# Editing a minibinder against the flagellar protein FliS

The target is the flagellar protein FliS from Veillonellaceae.

Target sequence: MTGQLQRNRSVSKDTERRKAMNTMYDAVMKMEQLLGVYERLIDDLAGYMKENGIDYTNDDSVHPAIMLYSEAGRIYSRLLRTRKMEDLLRMEGEYNLMNGMVNEMKAGAWANLSGEDVSRKVM

Starting binder: MKEEIEEEADRLYEEFFENIDDIEIAAYLFNRYFQVALKSGSPEYLDKFRELMKIFRRLYVKQIKKEIQ

A model of the two together, with the target as the first chain:
């Protein structure tokens, strides 16, 4: 009885330790995935700005692409310090929203929006 | 003012590589570089940001994976 119980506790302890290591590994893999998709999004925005002659020098009016670029870079910096899967999953949701906004902007859906309306969407 | 912003960006770029082995310092400098590059309005500095982003992602994730093992 006692030896069987000790073996059961030992097996359970090894199982819990292995599960904790897999959870940490999954979080790091998720973080790497998210860094990659944000990197591609930032590259896509940079290319769009170049193709359309969009430039950051207009202090009174900020193009939506620049606002999205700035927000995406800020999120990328935050990802570098994020270690919990719960937080990473929330940031994955932020990516999905950001990617959708980029696609809408590129499709011309924002052509009639004011700068204030755009700021509300991005922020 | 533009000259000062670009000088700060150049300094931060160099400091990033000087501190690449300290993840927390490098991440801080990376974020500072991005903010200054945005203020510069210069495509050159934003191109450098994207290159730093790719370098840091590869090195940083690799180091974190080592720490877990």
């Amino acid at each position: 009885m006692t030896g069987q119980l000790q073996r059961n506790r030992s097996v359970s302890k090894d199982t819990e330790r292995r599960k904790a290591m897999n959870t940490m590994y999954d979080a790091v893999m998720k973080m790497e995935q998210l860094l990659g998709v944000y990197e591609r999004l930032i590259d896509d925005l940079a290319g769009y700005m170049k193709e359309n002659g969009i430039d950051y020098t207009n202090d009174d009016s900020v193009h939506p692409a620049i606002m999205l670029y700035s927000e995406a870079g800020r999120i990328y910096s935050r990802l570098l310090r994020t270690r919990k899967m719960e937080d990473l999953l929330r940031m994955e949701g932020e990516y999905n929203l950001m990617n959708g906004m980029v696609n809408e902007m590129k499709a011309g859906a924002w052509a009639n929006l004011s700068g204030e309306d755009v700021s509300r969407k991005v922020m | 003012m533009k000259e000062e912003i670009e000088e700060e960006a150049d300094r931060l770029y160099e400091e990033f590589f000087e501190n690449i082995d300290d993840i927390e310092i490098a991440a801080y400098l990376f974020n500072r570089y991005f903010q200054v590059a945005l203020k510069s309005g210069s495509p050159e500095y934003l191109d450098k940001f994207r290159e730093l982003m790719k370098i840091f992602r590869r090195l940083y994730v690799k180091q974190i994976k080592k720490e877990i093992q």

All structures and binding changes here come from a computer model's assessment of predicted interfaces, and none is measured.

## A27Q + L46I

In the starting design, our first parent, A27 grazes the target's R81 and L46 packs on its Y69. With both edits, the modelled interface deteriorates. Q27 only brushes the target's S77, L80 and R81. I46 still meets Y69, but the binder's R50 loses the target's I42. Either edit could be responsible.

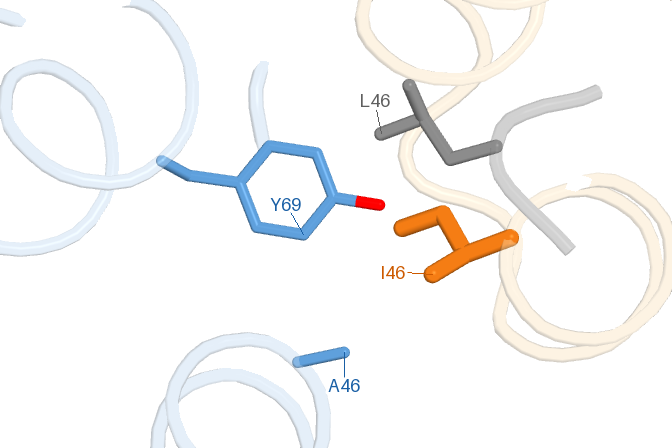
L46I beside the target's A46 and Y69, with the old side chain gray, the new one orange and target residues blue. In every panel, a dashed line is a polar contact in that particular model; the text goes by what most predictions agree on, which may be fewer bonds.

## M53F

M53, in binder helix 3, packs against the target's E39, I42 and Y76 and makes a backbone hydrogen bond to Y76. Phenylalanine here is predicted to bind far more weakly. The model cannot place this variant reliably, but a rigid ring may not fit where flexible methionine does.

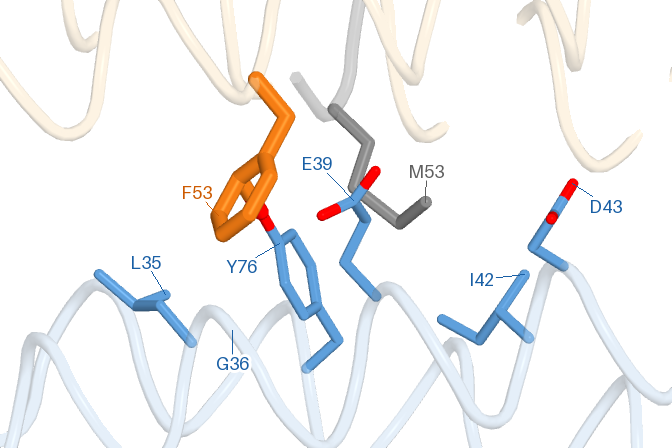
M53F among the target's L35, E39, I42 and Y76.

## R57D

The binder's R57 lies against the target's L35 and forms a salt bridge with its E39. Reversing the charge is expected to hurt badly. No dependable pose emerges, though repulsion between aspartate and E39 is a plausible cause.

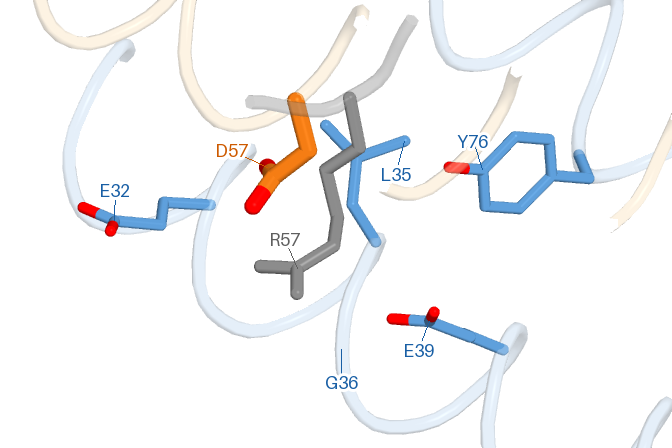
R57D near the target's L35 and E39.

## A27I

This edit changes only A27, the helix 2 residue that just reaches the target's R81. The modelled interface improves, and the variant becomes the parent. I27 packs on the target's L80 and R81, probably filling space that alanine leaves empty. Arginine's long hydrocarbon stem makes it a reasonable partner for a nonpolar side chain.

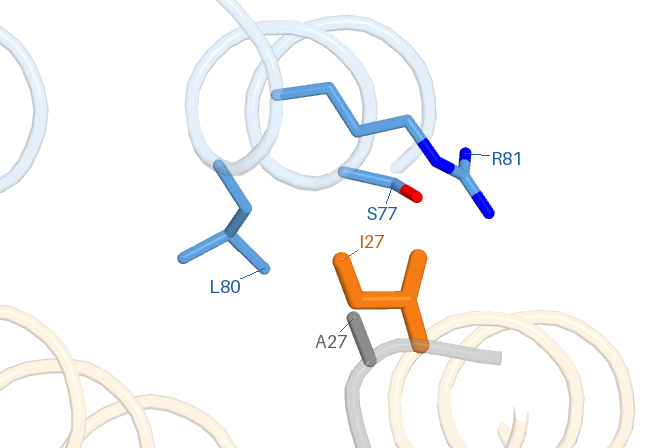
A27I beside the target's S77, L80 and R81.

## L46F

L46, in binder helix 3, rests on the target's Y69. Substituting phenylalanine is expected to hurt. The ring meets the target's M49 instead, while the binder's I68 picks up the target's M21. The larger side chain may simply sit less well against Y69.

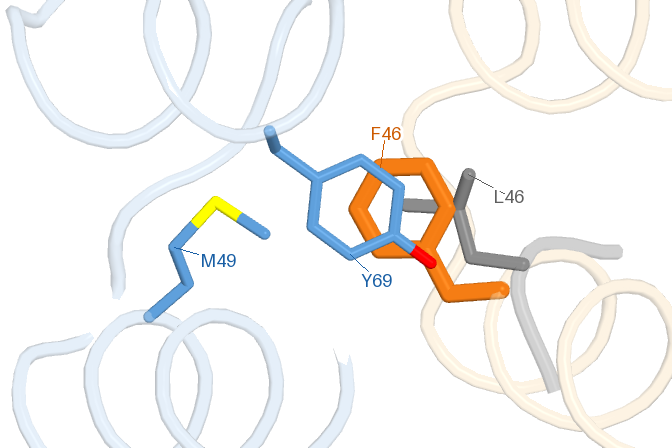
L46F with the target's M49 and Y69.

## F34I

From binder helix 2, F34 covers the target's Y69, S70 and G73. With isoleucine, the modelled interface deteriorates sharply, and the binder's placement is uncertain. Isoleucine branches right next to the backbone, which may suit this helix-to-helix contact poorly.

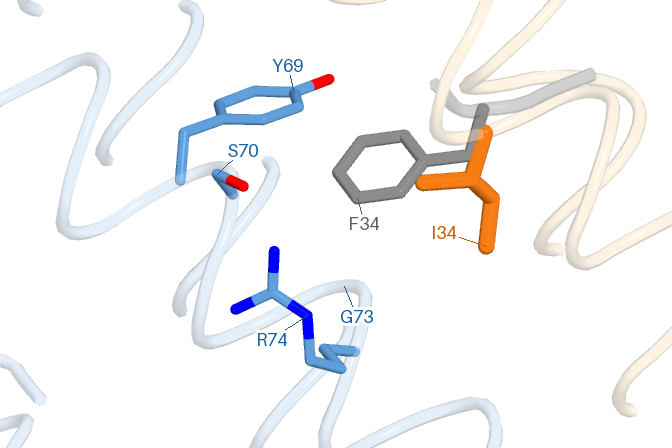
F34I laid onto the parent's pose, near the target's Y69, S70 and G73.

## R50L

The binder's R50 stretches across the target's I42, D43 and A46 and forms a salt bridge with D43. The leucine variant is predicted to bind much more weakly. L50 keeps only I42. Elsewhere, the binder's L46 reaches the target's Y56 and its D47 pairs with the target's K50, but these gains apparently cannot replace arginine's reach and charge.

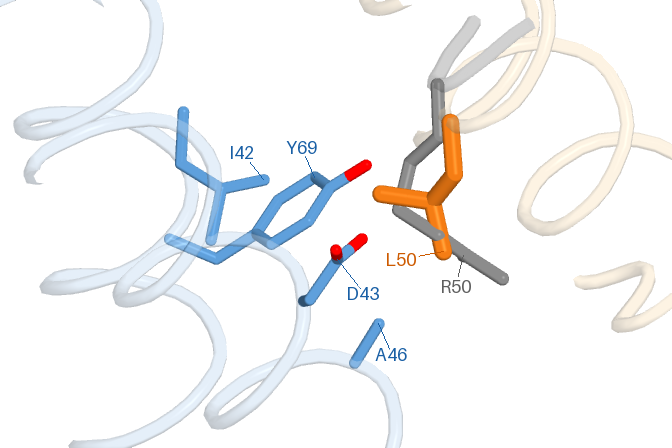
R50L facing the target's I42, D43 and A46.

## V61H

V61, in binder helix 3, packs on the target's E32. Histidine is expected to hurt considerably. Yet H61 keeps that packing and adds a hydrogen bond to E32, and the binder's Y60 and I64 both gain the target's M31. These contacts do not explain the result, a reminder that an extra hydrogen bond guarantees nothing.

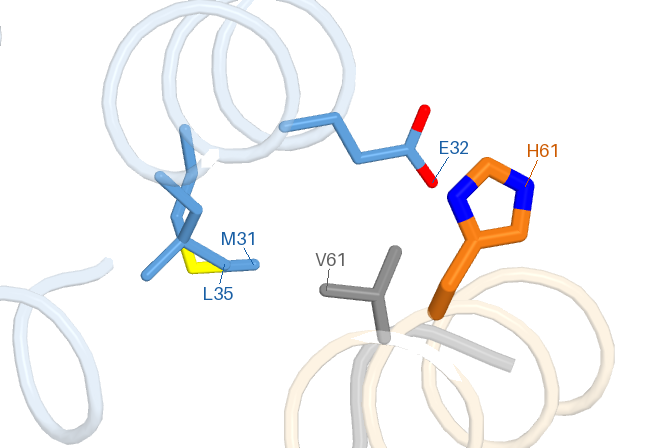
V61H near the target's M31, E32 and L35.

## I64F

Near the end of helix 3, the binder's I64 sits on the target's V28. The modelled interface deteriorates when it becomes phenylalanine. F64 touches the target's V28, M31 and R83, while the binder's Y60 gains M31 and its E67 forms a salt bridge with R83. The broader contact leaves the loss unexplained.

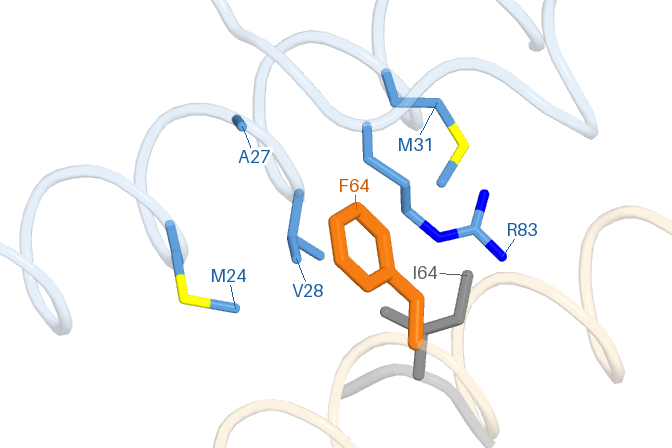
I64F among the target's V28, M31 and R83.

## N31D + R57G

The parent's N31 hydrogen bonds to the target's S77, and its R57 packs on the target's L35 and E39, with a salt bridge to E39. Together, the edits are predicted to tighten binding, and both carry forward.

D31 keeps the hydrogen bond and also packs on S77, while G57 only skims the target's L35 and Y76. The binder's R58 takes over the E39 salt bridge, and its Y60 and I64 gain the target's M31, although L46 loses the target's Y69. Neither edit can be credited alone. Still, R57 is dispensable in this setting, which suggests that R57D suffered from the added negative charge more than from losing arginine.

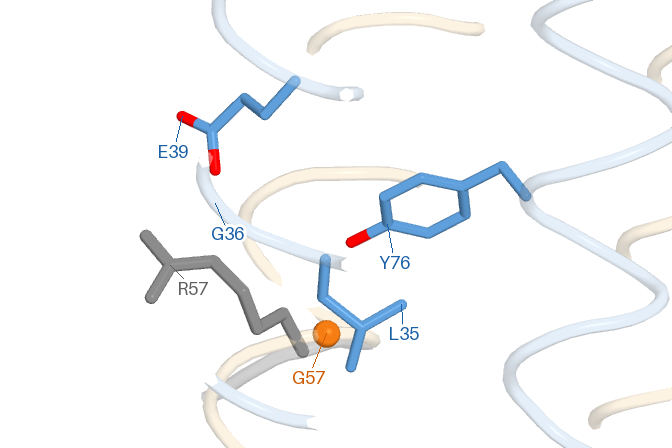
R57G beside the target's L35, E39 and Y76.

## P43Q

P43, in binder helix 3, makes no consistent contact with the target. Glutamine leaves the modelled interface about as good as before, and the parent stays. Q43 finds no steady partner either, which probably explains the tolerance, though the binder's I64 loses the target's M31.

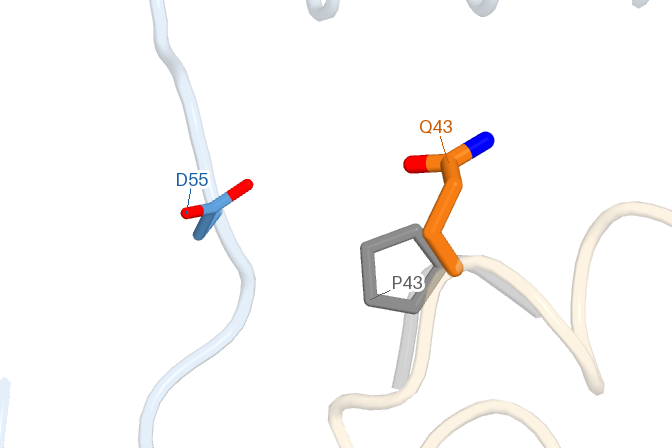
P43Q near the target's D55.

## F30T

F30, in binder helix 2, lies against the target's Y76 and L80. Predicted binding is far weaker with threonine. T30 holds no lasting contact, although the binder's F34 gains the target's R74. A small polar side chain seems unable to cover this hydrophobic patch.

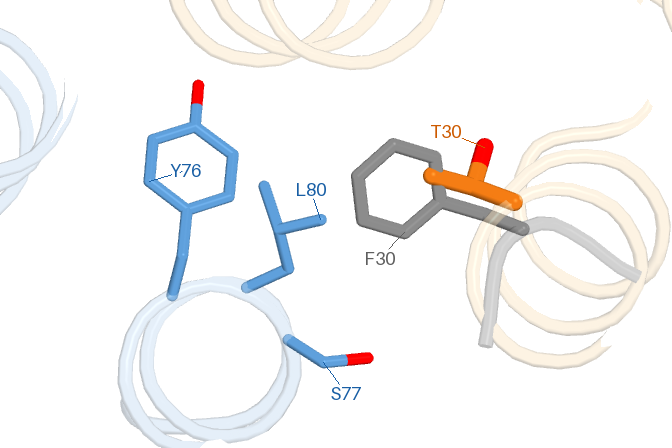
F30T opposite the target's Y76, S77 and L80.

## F49R

The binder's F49, in helix 3, makes only glancing contact with the target's Y69. Arginine is expected to hurt severely, and the model settles on no trustworthy arrangement. F49 may support the binder's own hydrophobic packing, where a charge would be costly.

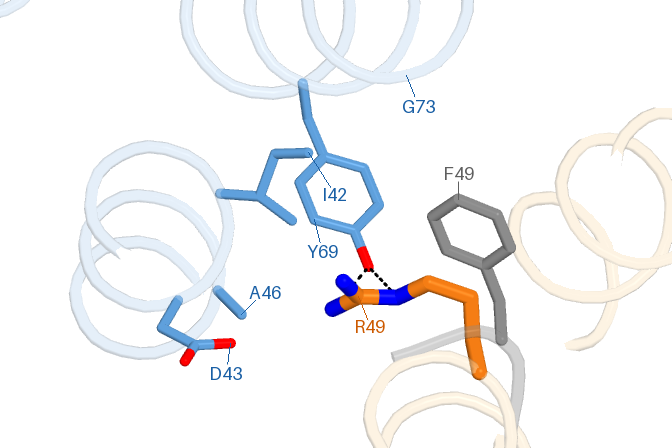
F49R near the target's I42, Y69 and G73.

## K65S

The binder's K65 packs on the target's V28 and forms a salt bridge with its E32. With serine, the modelled interface deteriorates markedly. S65 scarcely reaches V28 and no longer pairs with E32. The binder's R58 also loses the target's E39, and I64 loses M31, though L46 regains Y69. Lysine's length and charge both appear useful.

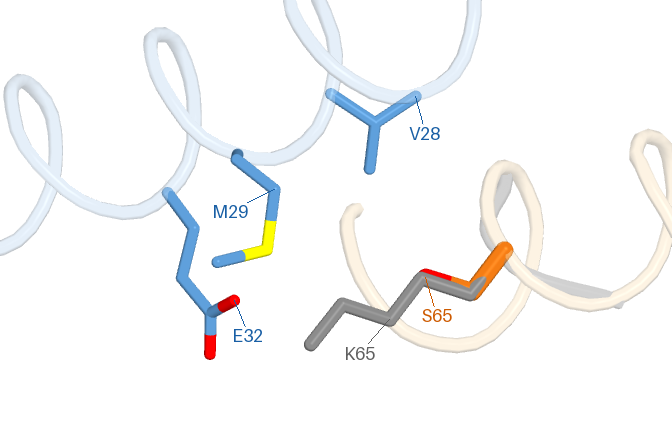
K65S beside the target's V28 and E32.

## F34L

The parent's F34 still covers the target's Y69, S70 and G73. Leucine is expected to help, and this variant becomes the parent. L34 keeps Y69 and G73. The binder's L46 now packs on the target's Y56 and Y69, while its I68 leaves V28.

Leucine and isoleucine are the same size, so the contrast with F34I points to shape, although the parents differ. Branching farther from the backbone may let the helices settle together more comfortably.

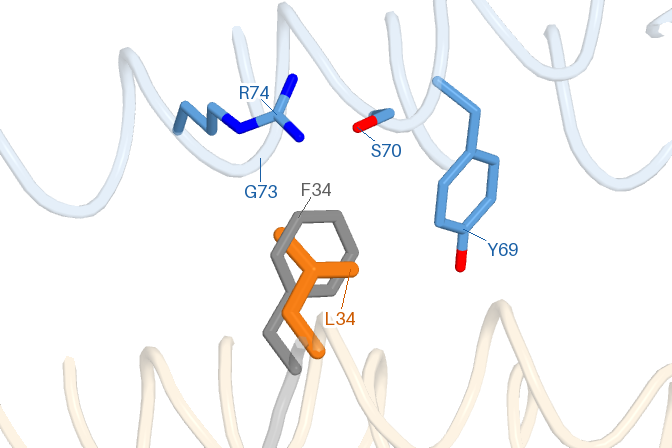
F34L against the target's Y69, S70 and G73.

## S40L + R50G

The binder's S40 grazes the target's T57, while R50 spans the target's I42, D43, A46 and Y69 and pairs with D43. This variant is predicted to bind much more weakly. L40 still hardly touches T57, and G50 retains only a faint contact with Y69. The binder's L38 gains Y69, and its I64 loses the target's R83. Given R50L, removing arginine is the likelier cause, but S40L is not tested alone.

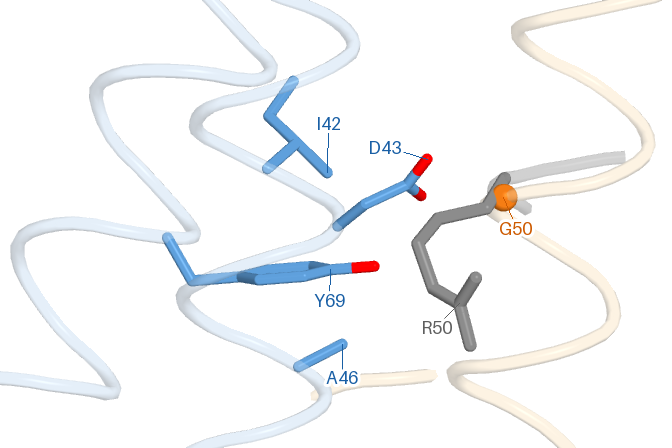
R50G opposite the target's I42, D43, A46 and Y69.

## The resulting design

The best design carries A27I + N31D + F34L + R57G. It is predicted to bind far more tightly than the start, with a confidently modelled interface.

Final binder: MKEEIEEEADRLYEEFFENIDDIEIAIYLFDRYLQVALKSGSPEYLDKFRELMKIFGRLYVKQIKKEIQ

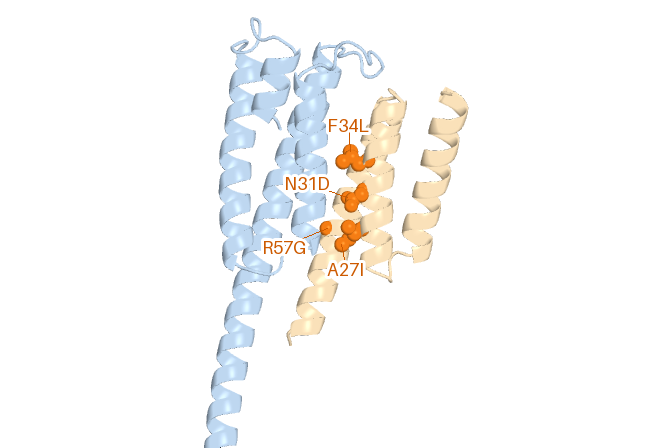
The final complex, with the target pale blue, the binder pale orange and the changed side chains as orange spheres.

## What FliS wants from a binder

Along binder helix 2, the predictions favor well-fitted hydrophobic side chains: isoleucine at 27 against the target's L80 and R81, phenylalanine at 30 on Y76, and leucine at 34 over Y69 and G73. D31, favored jointly with G57, hydrogen bonds to the target's S77 and pairs with R81 in the final model.

Along helix 3, they favor long, positively charged residues at 50 and 65, facing the target's D43 and E32. They also favor keeping L46 and F49 by the target's Y69, M53 between its I42 and Y76, V61 on E32 and I64 on V28. The binder's K54 and Y60 make polar contacts with the target's D43 and R83, respectively, but are untested. Position 43 tolerates glutamine.

The predictions argue against aromatic rings at binder positions 46, 53, 61 and 64, isoleucine at 34, arginine at 49, aspartate at 57, and shortening the side chains at 30, 50 or 65. Throughout, they reward suitable shape and charge more consistently than added contacts.